Student: The target is dynein light chain roadblock from Trichinellida.

Target sequence: MGDVQETIKRLQSQENVMGVILLDDIGRSILSTLNSELTKQFAVTCHPLLEKTRQAMRELDPANSVSFLHVRTKKHEIMISPDRNFSLLVIINPSE

Starting binder: SSEEEEALRNLKEIYPDPDLKRQFTSMWKRMIRGLAERNPSPEERERIIEEGFRILEEIAEAAQ

Predicted starting complex, target first:
């Protein structure tokens, strides 16, 4: 528990990181550096995005898996590092 | 709150497992590389990766 929380704290301290969220396999937030409203917003949006991406990639190659998902928009970057039954999300605010 | 309590129970049941520590390590390493790739400078990318992996080793060492 402590070393996962410490790792999340170190990620949050990286430049331009707005938030760090750890999700379980059904999209629940286990740990988050954001307030509950923002955490819910990103979790309920990003979990289905990841699942749809996994589905699409499995149709292309069922022997493959998604190892990292990076989305860049005008306002944010969202990075998702999934591993089996967990997903680590990092939200980056590019303007400082 | 009952969702928070269940999440804490799930995490307590999972976390001492060495396989799950390896799983979290894998997620962290991929995230660090992703953060580094945002930087156009090869030298800065290497610095970010080296620092991120060093932090992970510090956390793993402290957990002993």
């Amino acid at each position: 528990m402590g070393d996962v929380q410490e790792t999340i704290k170190r990620l949050q301290s990286q430049e331009n990181v707005m938030g760090v969220i750890l999700l379980d396999d059904i999209g629940r937030s286990i740990l988050s550096t954001l307030n509950s409203e923002l955490t819910k917003q990103f979790a309920v949006t990003c979990h289905p995005l990841l699942e749809k991406t996994r589905q699409a990639m499995r149709e292309l190659d069922p022997a493959n898996s998604v190892s990292f998902l990076h989305v860049r928009t005008k306002k944010h970057e969202i990075m998702i590092s999934p591993d089996r039954n967990f997903s680590l999300l990092v939200i980056i605010n590019p303007s400082e | 709150s009952s969702e928070e309590e269940e999440a804490l129970r799930n995490l307590k049941e999972i976390y001492p497992d060495p396989d799950l520590k390896r799983q979290f390590t894998s997620m962290w390493k991929r995230m660090i590389r992703g953060l580094a790739e945002r930087n156009p400078s090869p030298e800065e990318r290497e610095r970010i990766i080296e620092e991120g992996f060093r932090i992970l080793e510090e956390i793993a060492e402290a957990a002993q």

All structures and effects on binding here are computed, not measured.

What do the binder mutations Q23F, W28F and A36E do?

Tutor: The mutant is predicted to bind more weakly than the start. In helix 2, Gln23 hydrogen-bonds to the target's Asn85 and Asp83 backbone, Trp28 rests on target Thr7, and Ala36 has no lasting contact. Phenylalanine cannot make glutamine's hydrogen bonds, but the mutant cannot be placed reliably, so the cause is uncertain.

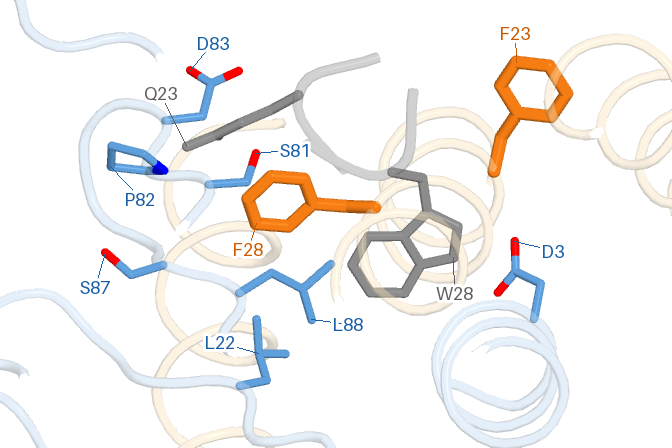
Q23F and W28F overlaid on the earlier pose, with old side chains gray, new ones orange and target residues, including Leu22, Asp83 and Leu88, blue. Throughout, dashed lines are the polar contacts of just the one model drawn; the text goes by what most predictions agree on, which may be fewer bonds.

Student: What about L11F?

Tutor: It is a far better predicted binder and becomes the incumbent. In helix 1, the binder's Leu11 touches target Met1 and Ile30. Phenylalanine keeps both and also reaches Val4, Leu22 and Phe86, suggesting that the ring fills this hydrophobic patch more fully. Nearby, binder Glu4 and Ala7 gain contacts with target Ser29 and Arg28.

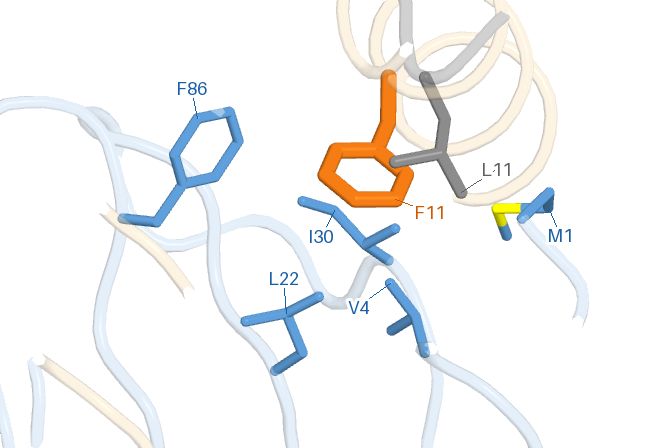
L11F with target Met1, Val4, Leu22, Ile30 and Phe86.

Student: And L35F, R38F and I55L?

Tutor: Predicted binding is far weaker than the incumbent's. In helix 2, Phe35 extends beyond target Met79 to residues including Val17 and Val90, but Phe38 gives up arginine's salt bridge to target Glu77. In helix 3, Leu55 still meets target Arg10. The lost charge pair may outweigh the extra packing.

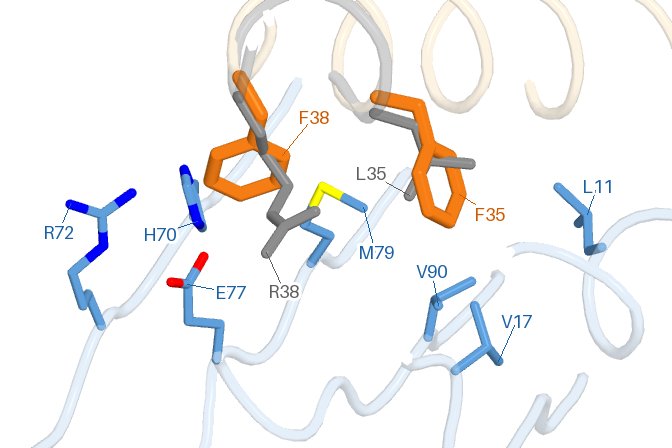
R38F and L35F with target Val17, Glu77, Met79 and Val90.

Student: How do E3V, F24R and L35G fare?

Tutor: They make a far poorer predicted binder, with no dependable placement. In the incumbent, Glu3 only grazes target Arg28, while Phe24 and Leu35 cover target Leu22 and Met79. A charge probably suits that greasy surface badly, and glycine removes a side chain and may loosen helix 2.

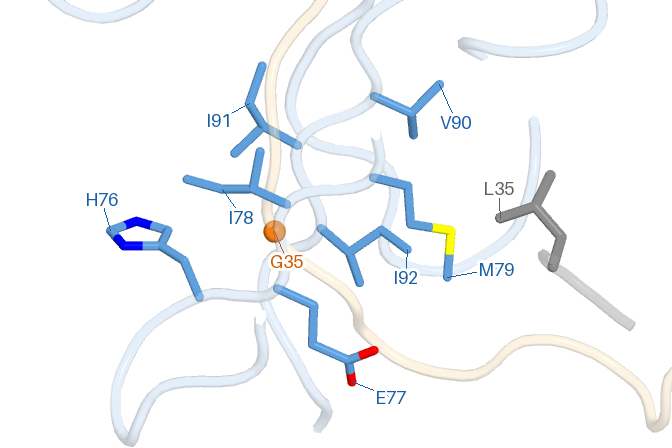
L35G overlaid on the earlier pose, with target Glu77, Met79 and Ile92.

Student: What happens with F11L, M31I and N39H?

Tutor: This mutant is predicted to bind more weakly. The binder shifts, and its Leu11 meets target Val4, Ile8 and Leu31, abandoning most of the ring's partners. Ile31 stays in methionine's patch around target Phe68 and Val90, and the loop residue His39 gains a hydrogen bond to target Glu15. That apparently fails to offset the altered packing.

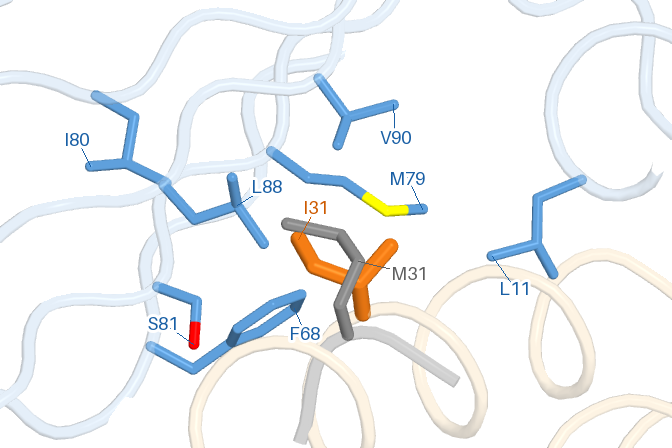
M31I with target Phe68, Met79, Ser81, Leu88 and Val90.

Student: And A7K, R30K and M31Q?

Tutor: Binding is predicted to be far weaker, and the mutant's position is unresolved. The incumbent's Ala7 lies against target Arg28 and Ile30, where lysine could crowd or repel. Its Arg30 pairs with target Asp83, and its Met31 sits among hydrophobic target side chains that may disfavor a polar amide. Any of these could matter.

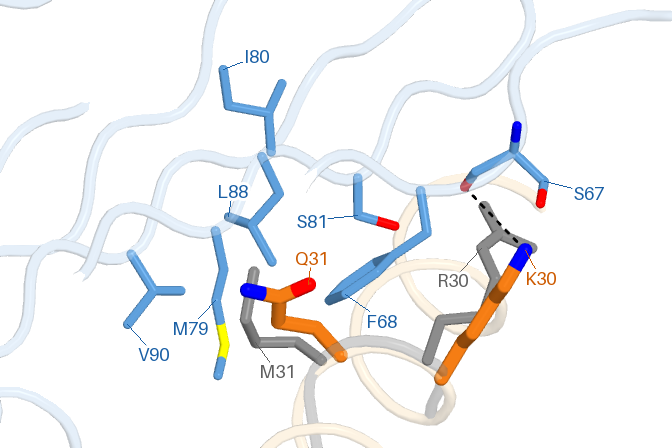
M31Q and R30K with target Ser67, Phe68, Met79 and Ser81.

Student: What does M31I do alone?

Tutor: It gives a far poorer predicted binder. Isoleucine keeps methionine's target partners, Leu11, Phe68, Met79, Leu88 and Val90, and adds Ser81. However, binder Arg30 loses its salt bridge to Asp83, and helix 3 loses contacts with target Arg10 and Asp3. The branched side chain may change how the helices settle.

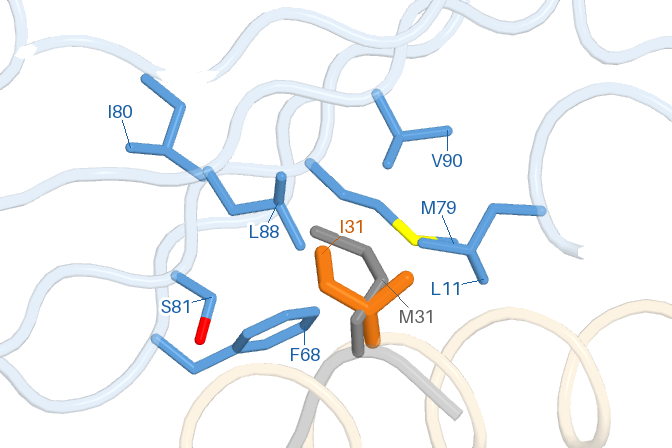
M31I with target Leu11, Phe68, Met79, Ser81 and Val90.

Student: And M31F?

Tutor: This too is predicted to bind far more weakly. The ring gains target Ile80 and Ser81 but loses target Leu11, and binder Leu35 comes off Met79. Hydrophobicity alone seems insufficient here, and shape probably matters.

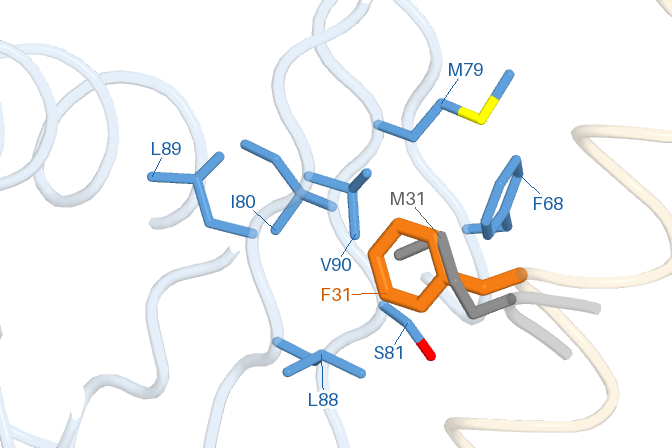
M31F with target Phe68, Met79, Ile80 and Ser81.

Student: What about R30Q?

Tutor: Predicted binding is about unchanged, so the incumbent stays. Arg30 in helix 2 forms a salt bridge with target Asp83 and hydrogen bonds to Ser81 and the backbones of Ser67 and Pro82. Glutamine only brushes the surface, while binder Trp28 gains target Arg10. Arginine's network appears dispensable here, perhaps because water competes for such polar groups.

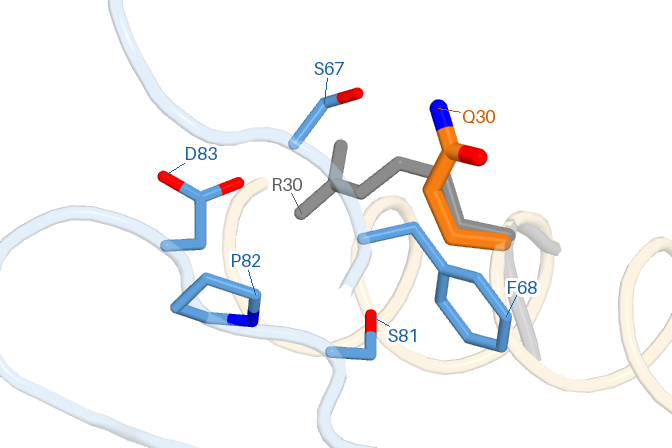
R30Q with target Ser67, Ser81, Pro82 and Asp83.

Student: How do Y15A, F24L and L35A turn out?

Tutor: The result is a far poorer predicted binder whose docking is uncertain. The incumbent's Tyr15 in helix 1 lies on target Met1 and Val4 and hydrogen-bonds to Asp3, while its Phe24 and Leu35 cover Leu22 and Met79. Shrinking all three probably removes too much packing.

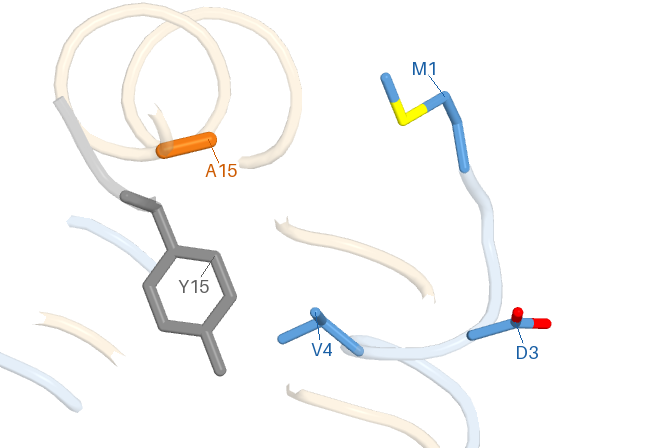
Y15A with target Met1, Asp3 and Val4.

Student: And L8R, M31I and S41D?

Tutor: This mutant is predicted to bind more tightly and becomes the incumbent, carrying all three mutations alongside Phe11. In helix 1, Arg8 trades leucine's contact with target Leu31 for packing on Met1 and a hydrogen bond to the Ile30 backbone. Ile31 loses target Met79 and Leu88 but gains Ser81, and binder Leu35 picks up Ile92. Loop position 41 makes no stable contact either way. Since M31I alone is unfavorable, its companions presumably compensate or change its fit. Arg8 is a plausible contributor, but no mutant isolates it.

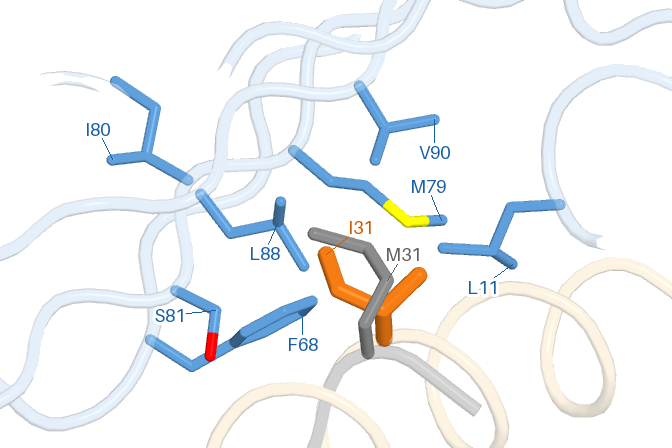
M31I with target Leu11, Phe68, Ser81 and Val90.

Student: What do E4L, Y15K and R38Y do?

Tutor: They greatly weaken predicted binding. Leu4 loses glutamate's contact with target Ser29, and Lys15 loses tyrosine's hold on target Met1, Asp3 and Val4. Tyr38 keeps arginine's packing but offers target Glu77 a hydrogen bond in place of a salt bridge. Losses on both helices may add up.

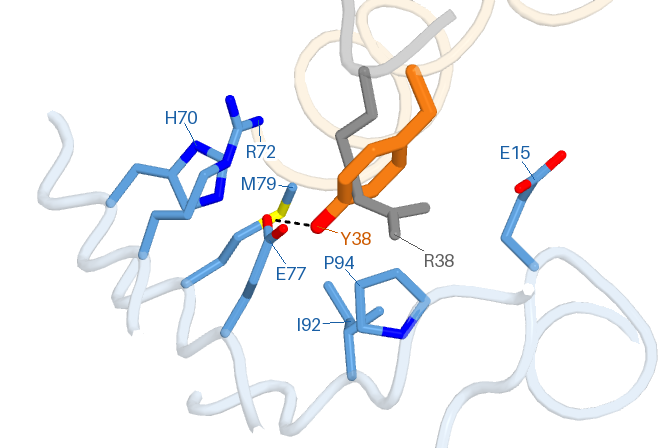
R38Y with target Glu77, Met79 and Ile92.

Student: And K12R, G34E and I55F?

Tutor: That is a far poorer predicted binder. Arg12 loses lysine's contact with target Met1, Glu34 presses on target Phe68 and Met79, which glycine scarcely reaches, and position 55 moves from target Arg10 to Val4, Thr7 and Ile8. The binder shifts, losing helix 1 contacts with target Arg28 and Ser29. Added bulk may be displacing it.

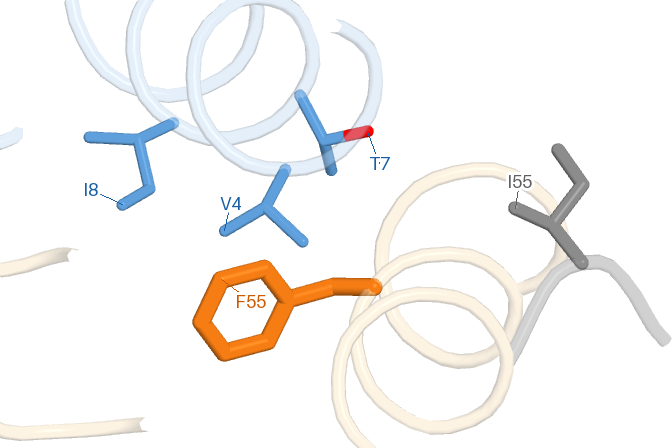
I55F with target Val4, Thr7 and Ile8, the old binder overlaid on the new pose.

Student: What about I14V, L20M and K21E?

Tutor: The mutant is predicted to bind more weakly. Val14 and Met20 touch target Phe86, as their predecessors do, but Glu21 in helix 2 loses lysine's salt bridge to target Asp3. The charge reversal is a likely cause, although it is not tested alone.

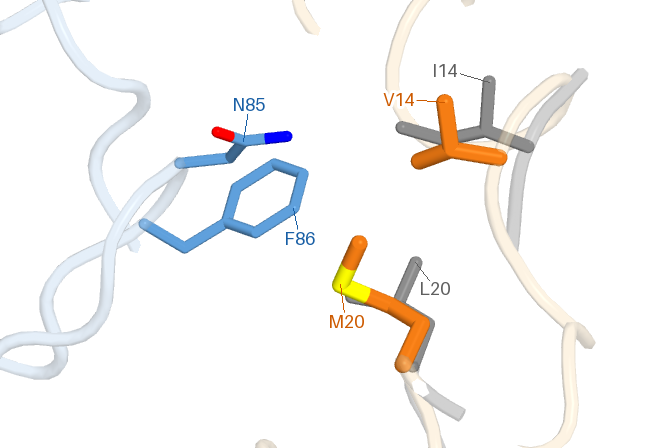
L20M and I14V with target Asn85 and Phe86.

Student: How does F11L fare alone?

Tutor: Predicted binding is far weaker. Leucine keeps target Met1 and Val4 and adds Leu31, but loses Leu22, Ile30 and Phe86. Binder Arg8 also loses its hydrogen bond to the target backbone. This mirrors L11F and suggests that the ring helps seat helix 1.

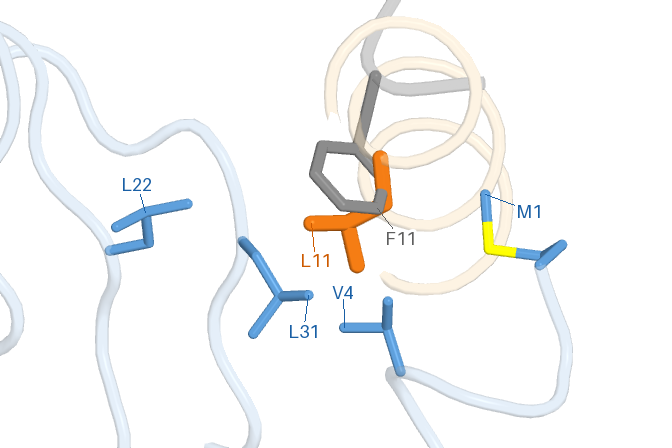
F11L with target Met1, Val4, Leu22 and Leu31, the old binder overlaid on the new pose.

Student: And E51S?

Tutor: It is predicted to bind about equally well and is not kept. Neither side chain at this helix 3 position steadily engages the target, which fits the result.

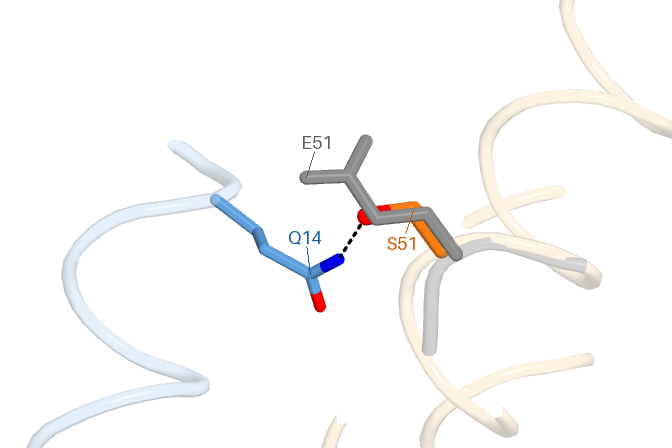
E51S with target Gln14.

Student: What happens with K12R, Q23E and I55F?

Tutor: They give a poorer predicted binder. Arg12 hardly reaches target Met1, while Phe55 keeps target Arg10 and adds Glu6 and Thr7. Glu23 exchanges glutamine's hydrogen bonds to target Asp83 and Arg84 for bonds to Asn85, and puts a negative charge beside Asp83. That repulsion may contribute.

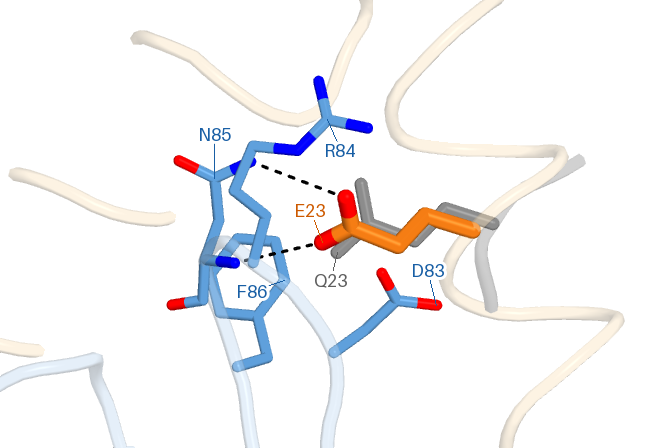
Q23E with target Asp83, Arg84, Asn85 and Phe86.

Student: And I31V, L35F and A63V?

Tutor: There is little change in predicted binding, and the incumbent stands. Val31 retains only target Val90, whereas Phe35 adds target Glu15, Val17 and Val90 to leucine's partners. Val63 in helix 3 touches target Asp3, as alanine does, and binder Arg38 gains a salt bridge to Glu15. The gains and losses may cancel.

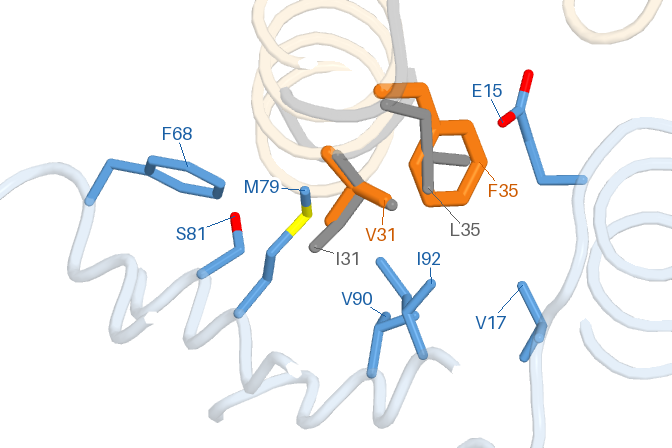
L35F and I31V with target Glu15, Val17, Met79 and Val90.

Student: What about Q23N, R30N and I55E?

Tutor: This mutant is predicted to bind far more weakly. The shorter Asn23 loses glutamine's hydrogen bonds, and Asn30 swaps the salt bridge to target Asp83 for a hydrogen bond to the Ser67 backbone. Glu55 replaces packing on target Arg10 with a salt bridge. Elsewhere, binder Lys21, Phe24 and Ile31 lose target Asp3, Phe86 and Phe68, respectively. Given the neutral R30Q result, the cost probably extends beyond losing arginine.

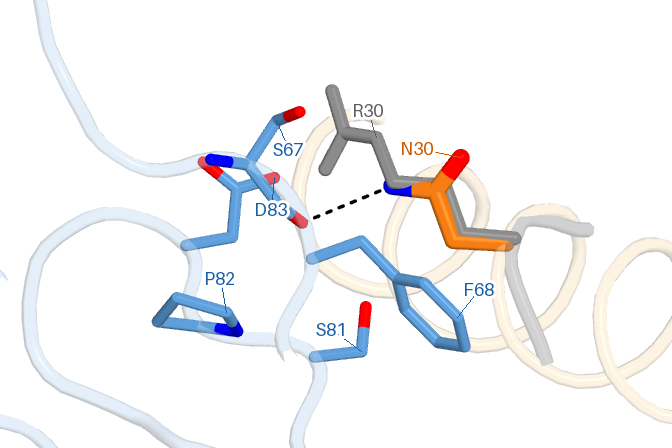
R30N with target Ser67, Phe68 and Asp83.

Student: Which design is best overall?

Tutor: The incumbent with L8R, L11F, M31I and S41D, which is predicted to bind far more tightly than the start through a confidently modelled interface.

Final binder: SSEEEEARRNFKEIYPDPDLKRQFTSMWKRIIRGLAERNPDPEERERIIEEGFRILEEIAEAAQ

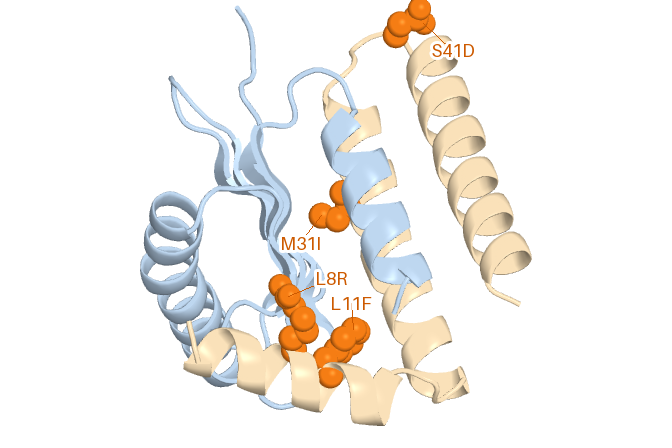
The final complex, with the target pale blue, the binder pale orange and the side chains changed by L8R, L11F, M31I and S41D as orange spheres.

Student: What does this target want from a binder?

Tutor: The predictions most clearly favor phenylalanine over leucine at binder position 11, against target Met1, Val4, Leu22, Ile30 and Phe86. The modelled interface also rests on the binder's hydrophobic Phe24, Met27, Trp28, Ile31 and Leu35 along helix 2. Position 31 depends on context: methionine beats isoleucine and phenylalanine as single swaps, yet isoleucine works alongside Arg8 and Asp41.

With less certainty, because the mutations come in groups, the predictions favor binder Tyr15 and Lys21 beside target Asp3, Arg8 reaching the target's Ile30 backbone, neutral Gln23 by target Asp83, and Arg38 paired with target Glu77. Binder positions 30 and 51 tolerate glutamine and serine, respectively. The predictions argue against acidic side chains near target Asp3 or Asp83, charges on the hydrophobic face, and shrinking several packing residues at once.